Engineer: The target, a RidA family protein, has this sequence: MTAQESGRNDPEDSPQIVQTSDAPEPVGPYSQAVMSGDLIFCSGQLGIDPVSGAIVQGDVADQARRALRNLSEILEASGSRVANVLKVTVYVRNIKDFALVNQVYADFFGEYRPSRSVVEVSGLPKNALIEIDLIAKR

The starting minibinder is: DVFEEFIKAFKGFAEKMSVKELRALEAVLDTALWAVLDSDDIDSSKGKAIIKILKAMLKAVDEALSKKRKEEANQ

Modelled complex:
């Protein structure tokens, strides 16, 4: 039996809230991430500067860079790292922007290739060009 | 101390840079930070010191970009 399965009596099996001041403060009823056992579920991140609360100036690549930096802070606060990311979801306002996003995305993950979905959406909060979420393990 | 003096000097330098230059610097600093965070050094005292420096430099770049955004909004 794994530690996860035998955790039937382990009080640390309750969901744990992740919070860090180095990523944008939630603007609604959600957490930056929630941990359940070894799994970390990160909320979608926009290209928001945590201090100002505003979308960074620039194009989709600039917003993607900041969104990934925000996720990096949340991963660090969760005791995880990029190599432990399992699934990424990328939401873009315009699918034609994906080539630019891929360049920044590749810098973030290096040689590692987590599973990924990319979808074009009709709208994002704050009229953002991109939002990224991920699921990781510790 | 040397860290505080370095960051103070860096802030002054960043405030004189253009938006284009600040974005380029931001990309270099992010890439360096992400490399350290993905390395075996992340928990070492040396790695923690490097992460602290890079994060402080990125914060200074963010502040300089915010100031430039406010200046553009006033035009």
């Amino acid at each position: 039996m794994t530690a996860q399965e035998s955790g039937r009596n382990d009080p640390e099996d309750s969901p744990q809230i992740v919070q860090t001041s180095d990523a944008p403060e939630p603007v609604g009823p959600y957490s930056q991430a929630v941990m359940s056992g070894d799994l970390i579920f990160c909320s979608g991140q926009l290209g928001i500067d945590p201090v100002s609360g505003a979308i960074v100036q620039g194009d989709v690549a600039d917003q993607a860079r900041r969104a990934l930096r925000n996720l990096s802070e949340i991963l660090e606060a969760s005791g995880s790292r990029v190599a432990n990311v399992l699934k990424v979801t990328v939401y873009v306002r315009n699918i034609k922007d994906f080539a630019l996003v891929n360049q920044v995305y590749a810098d973030f993950f290096g040689e590692y290739r987590p599973s990924r979905s990319v979808v074009e959406v009709s709208g994002l909060p704050k009229n953002a060009l991109i939002e990224i979420d991920l699921i990781a393990k510790r | 101390d040397v860290f505080e003096e370095f960051i103070k000097a860096f802030k002054g330098f960043a405030e004189k840079m253009s938006v284009k230059e600040l974005r380029a610097l931001e990309a270099v600093l992010d890439t360096a930070l992400w490399a350290v965070l993905d390395s075996d050094d992340i928990d070492s005292s040396k790695g923690k010191a490097i992460i602290k420096i890079l994060k402080a430099m990125l914060k200074a770049v963010d502040e300089a970009l915010s100031k430039k955004r406010k200046e553009e909004a006033n035009q």

Where do they meet?

Analyst: Binder helices 2 and 3 lie against the target's helical stretch from D62 to E76, with further contacts around Q57, R81, D107 and F108. Every structure and effect here comes from a computer prediction, not a measurement. Each variant is compared with the parent, the best design so far.

Engineer: What happens with L to V at position 37 and D to A at position 38, in helix 2?

Analyst: The variant is predicted to bind more weakly. V37 only grazes the target, as L37 does, and A38 gives up light contact with target R81 and A83. Binder I42 and D43 pick up target R81, but binder R69 loses its hydrogen bond to the target's I55 backbone. The parent stays.

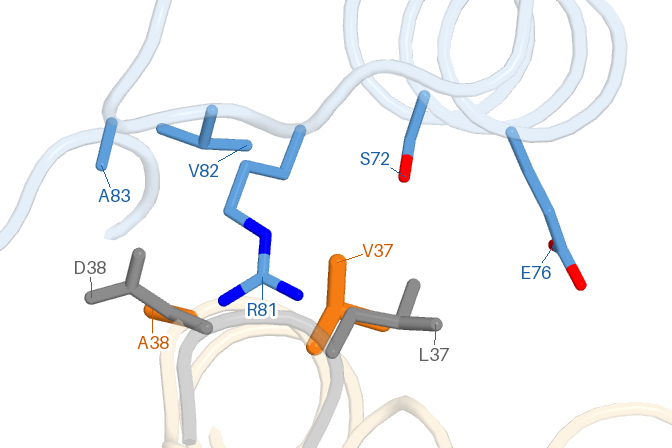
L to V at position 37 and D to A at position 38 near target S72, R81 and V82, with old side chains gray, new ones orange and target residues blue. Only one of the repeated predictions is pictured each time, with dashes for its possible hydrogen bonds; the text counts only contacts that most of the models share.

Engineer: And R to H at position 23 with L to H at position 58?

Analyst: Predicted binding is far weaker. In the parent, R23 hydrogen-bonds to the target's Q57 backbone and L58, in helix 3, brushes target R69. The variant has no reliable placement, so its contacts are unknown.

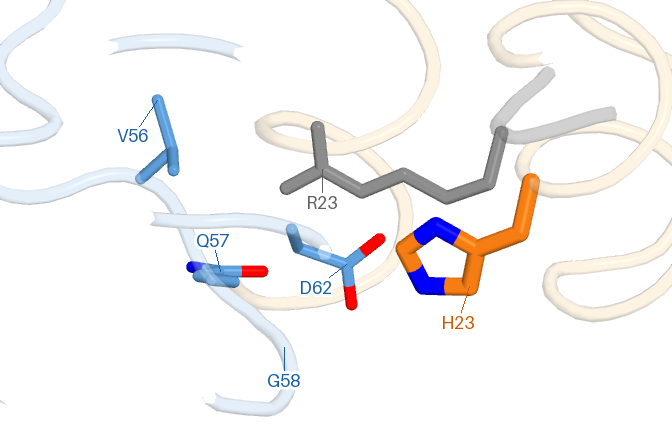
R to H at position 23, near target Q57 and D62.

Engineer: What about I to L at position 42, in the loop?

Analyst: Predicted binding is essentially unchanged. Neither side chain keeps a steady contact with the target, so I42 stays.

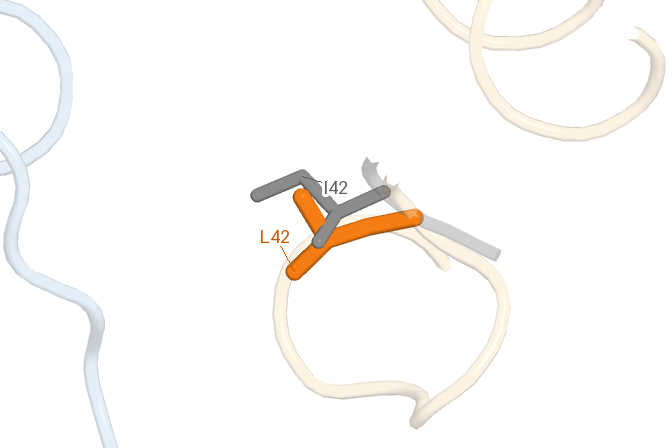
I to L at position 42, with no target residue close enough to draw.

Engineer: How does D to H at position 38 fare?

Analyst: It is predicted to bind about as well as the parent. H38 reaches more of the target than D38, resting on V82, F109 and G110 and hydrogen-bonding to the F108 backbone. Binder D43 and L58 also gain contacts, while W34 loses target L68. The gains and loss may offset each other, and the change is not kept.

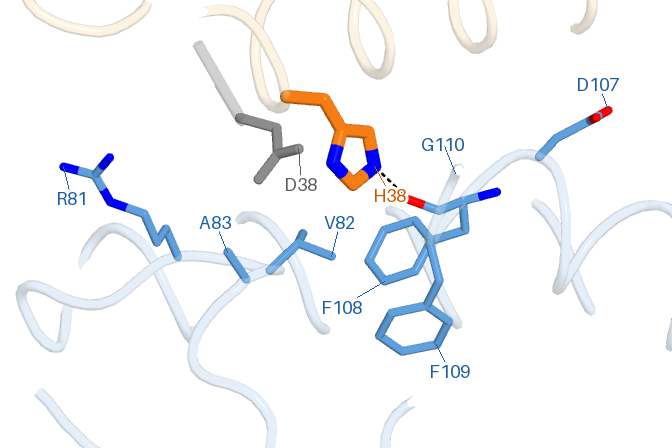
D to H at position 38, near target V82, F108, F109 and G110.

Engineer: Take A to V at position 27 with L to F at position 37.

Analyst: Together they are predicted to weaken binding. V27 lies against target R65 just as alanine does, and F37 settles on target S72. The contacts don't explain the drop.

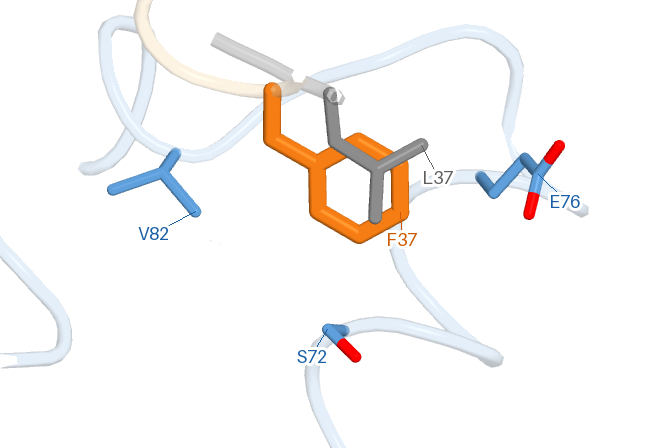
L to F at position 37, near target S72, E76 and V82.

Engineer: What about W to M at position 34 with L to D at position 37?

Analyst: This variant is predicted to bind much more weakly, and no dependable arrangement emerges. The parent's W34 spans target R65, L68, R69, D107 and F108. Losing that broad ring could be costly, as could putting a charge in place of L37, but the effects can't be separated.

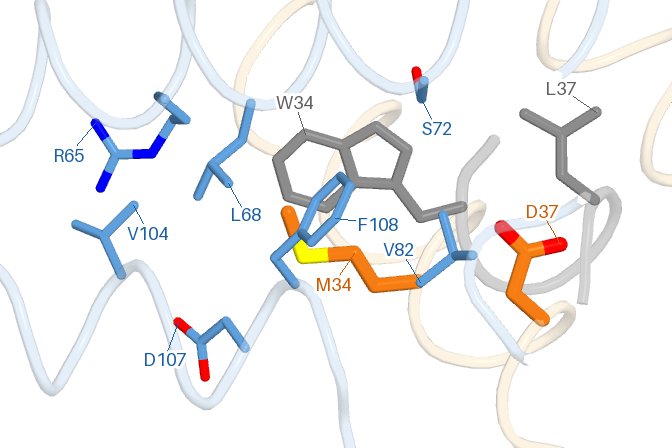
W to M at position 34 and L to D at position 37, near target L68, S72 and F108.

Engineer: In helix 3, what comes of K to I at position 55 and E to D at position 72?

Analyst: The pair is predicted to weaken binding sharply, leaving the binder's placement uncertain. Isoleucine cannot make K55's salt bridges to target E73 and E76, and aspartate is shorter than E72, which hydrogen-bonds to target Q57. The lost positive charge is a plausible cause, though it isn't isolated.

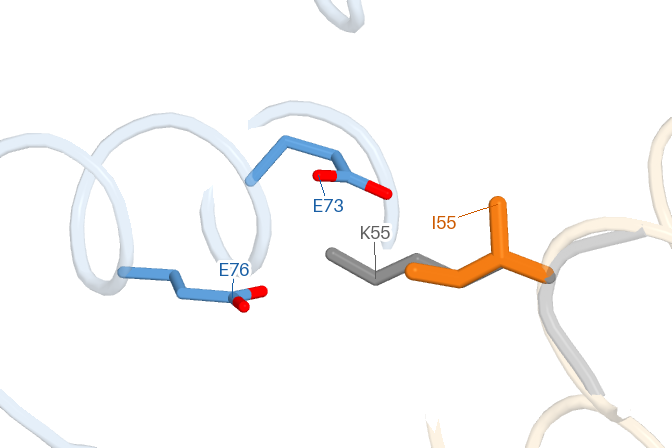
K to I at position 55, overlaid on the parent's pose, near target E73 and E76.

Engineer: And A to M at position 27 alone?

Analyst: Methionine is predicted to weaken binding. Like alanine, it rests on target R65, so the extra length finds no new partner.

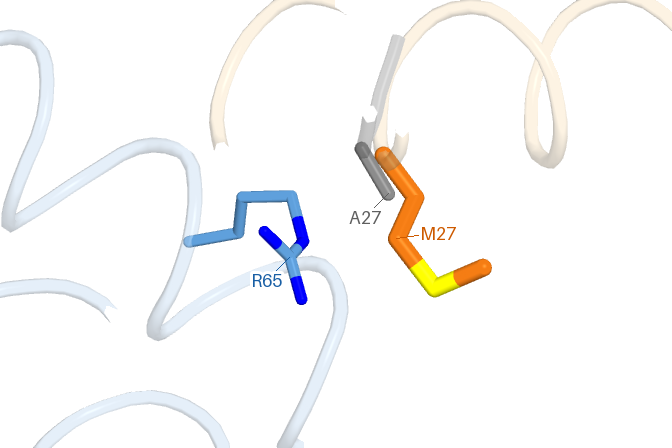
A to M at position 27, beside target R65.

Engineer: What about A to W at position 27?

Analyst: Again the variant is predicted to bind more weakly. W27 still lies on target R65. Binder D43 gains a salt bridge to target R81, while binder R69 loses its bond to the target's I55 backbone. With valine and methionine, this suggests little room at position 27, so alanine stays.

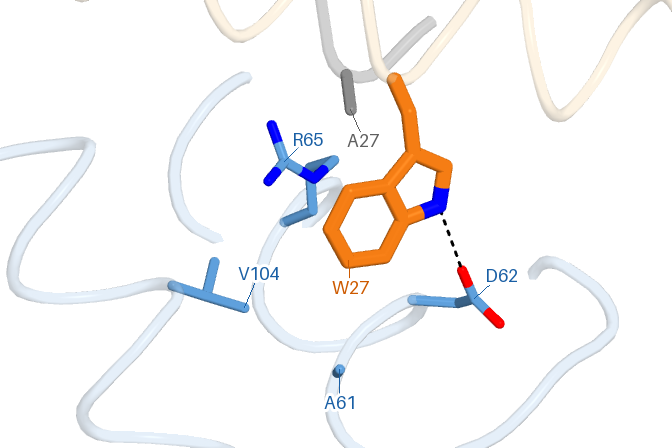
A to W at position 27, near target D62, R65 and V104.

Engineer: How about D to Y at position 30 with L to F at position 58?

Analyst: Binding is predicted to be far weaker, with no trustworthy pose. The parent's D30 lies against target R65 and forms a salt bridge with target R69, which L58 also grazes. Two added rings might crowd those arginines.

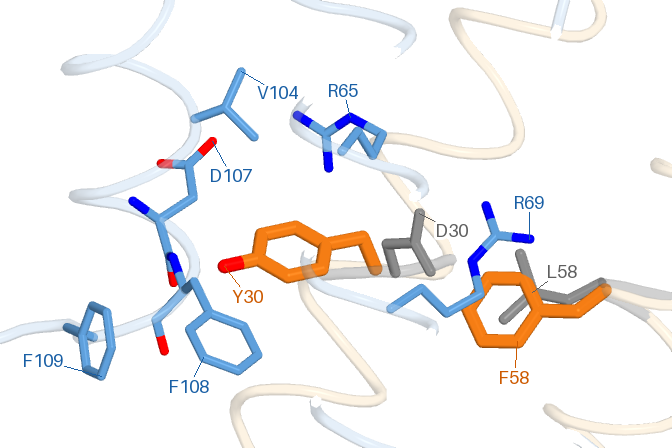
D to Y at position 30 and L to F at position 58, overlaid on the parent's pose, near target R65 and R69.

Engineer: And L to V at position 37 with E to M at position 72?

Analyst: These are predicted to weaken binding greatly, and the binder finds no convincing position. L37's light contacts with target S72 and R81, and E72's hydrogen bond to target Q57, seem too modest to explain so large a loss.

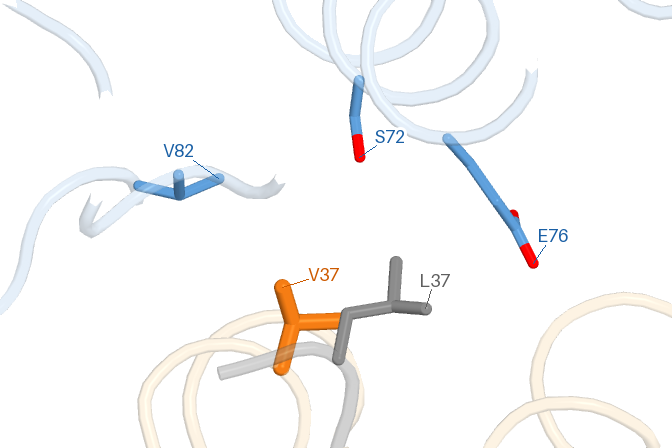
L to V at position 37, near target S72, E76 and V82.

Engineer: What follows from R to I at position 23 and D to Q at position 30?

Analyst: Predicted binding holds about level. I23 leans on target Q57 instead of hydrogen-bonding to it. Q30 gives up the salt bridge but lies against target R65 and R69, while binder E26 stops resting on the latter. So the charges at 23 and 30 appear dispensable in this pairing. The parent stands.

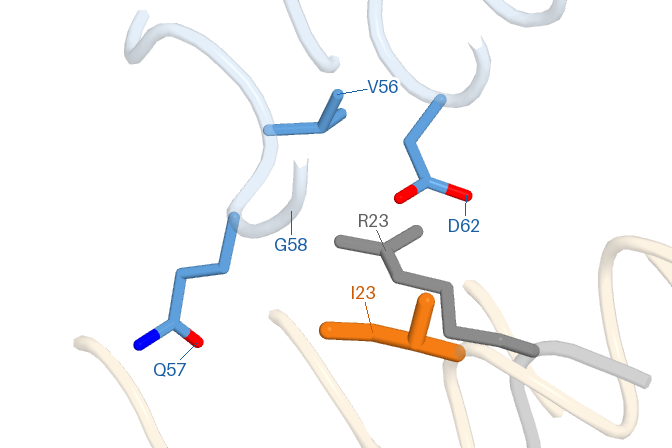
R to I at position 23, near target Q57 and D62.

Engineer: What does E to Q at position 72 do?

Analyst: It makes no real difference to predicted binding and isn't kept. The hydrogen bond to target Q57 disappears, and binder R69 rests there instead. Losing that bond alone is therefore unlikely to explain the earlier large drops involving position 72.

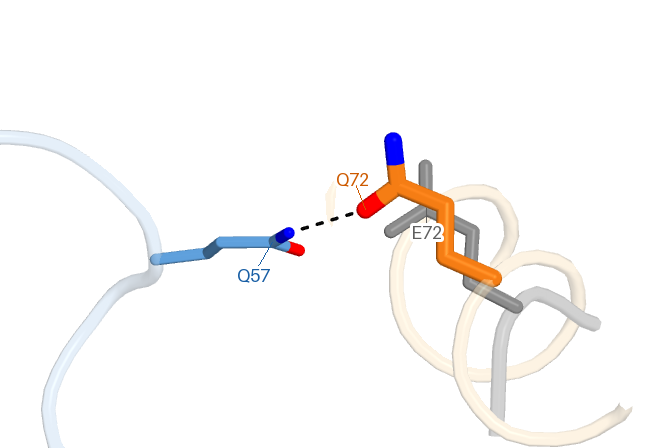
E to Q at position 72, near target Q57.

Engineer: And K to R at position 59, in helix 3?

Analyst: This variant is predicted to bind more tightly and becomes the parent. K59 has no steady target contact, whereas R59 forms a salt bridge with target D49 and lies against V51. Arginine's longer reach and broad charged tip probably suit that loop.

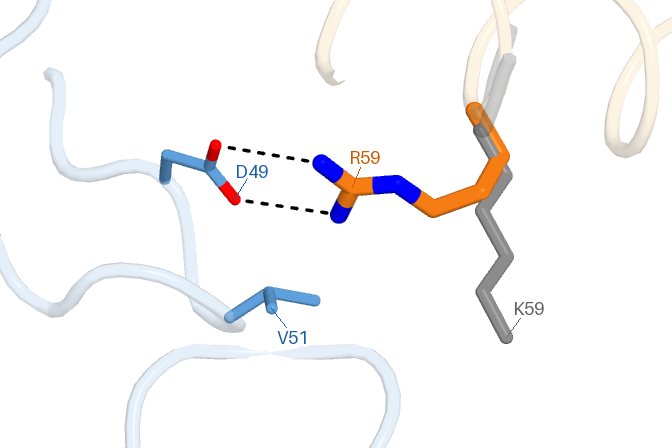
K to R at position 59, near target D49 and V51.

Engineer: On that parent, what about W to F at position 34 with D to N at position 38?

Analyst: They are predicted to strengthen binding greatly, and both carry forward. F34 keeps tryptophan's contacts with target L68, R69, D107 and F108 and adds R65, which W34 misses in this parent. Here D38 pairs with target R81, whereas N38 nestles against V82, F108 and F109 and hydrogen-bonds to the backbones of D107 and F108. Binder I42 and D43 take over target R81, and L58 gains target R69, though R23 loses its hold on target Q57 and D62.

A smaller ring may seat better, and an amide can donate hydrogen bonds that aspartate cannot. Neither change is isolated, though, and H38 makes similar contacts with no predicted gain.

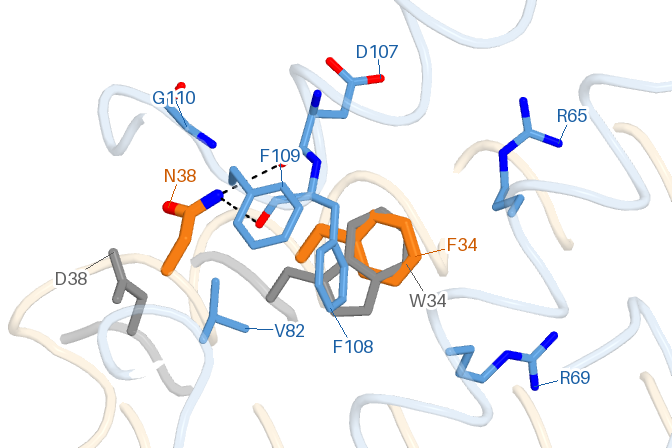
W to F at position 34 and D to N at position 38, near target R65, V82, D107 and F108.

Engineer: What about E to L at position 26 with A to G at position 56?

Analyst: The result is predicted to bind more tightly and becomes the parent. L26 gives up glutamate's salt bridges to target R66 and R69, only skimming the latter, and binder L33 now rests on that arginine. Neither residue at position 56 steadily touches the target. These contacts don't clearly account for the gain.

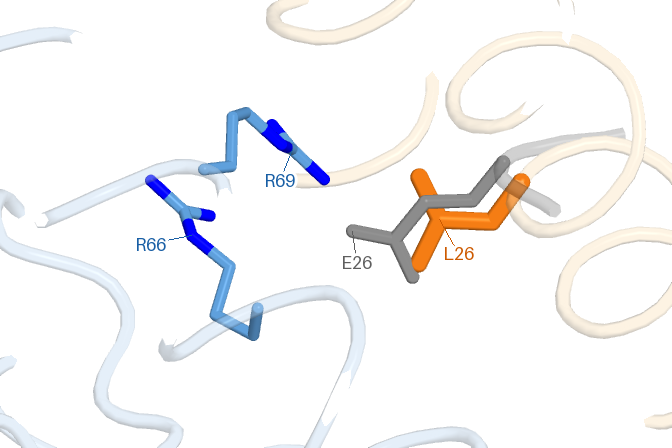
E to L at position 26, near target R66 and R69.

Engineer: Which design is best overall?

Analyst: The one carrying L26, F34, N38, G56 and R59. It is predicted to bind far more tightly than the start, with a confidently modelled interface: DVFEEFIKAFKGFAEKMSVKELRALLAVLDTALFAVLNSDDIDSSKGKAIIKILKGMLRAVDEALSKKRKEEANQ

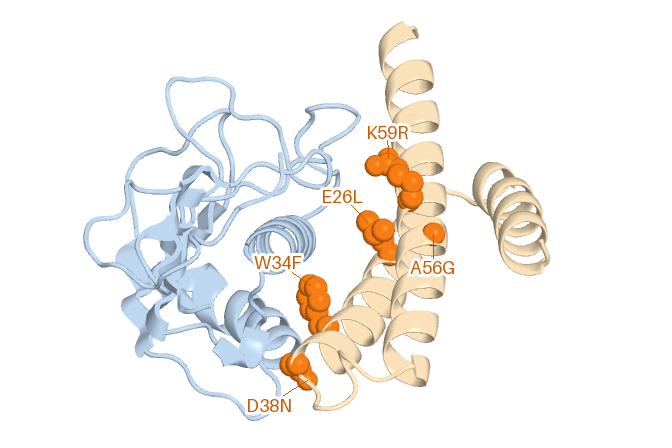
The whole final complex, with the target pale blue, the binder pale orange and side chains that differ from the start as orange spheres.

Engineer: So what does this target want from a binder?

Analyst: The predictions favor an aromatic ring at binder position 34, against target R65, L68, R69 and F108. Phenylalanine does best, paired with asparagine at 38 bonding to the target's backbone. They also favor small alanine at 27 and arginine at 59, although R59's contact with target D49 is not evident in the final model.

Complementary charges surround that center: binder K55 meets target E73 and E76, binder D43 meets target R81, and binder D30 and D62 meet target R69. Not every salt bridge seems necessary, since the variants with L26 or Q30 give some up without weaker predicted binding.

The predictions argue against bulk at 27. They also suggest caution about replacing L37, K55 or L58, or removing the ring at 34, though that evidence comes only from paired changes.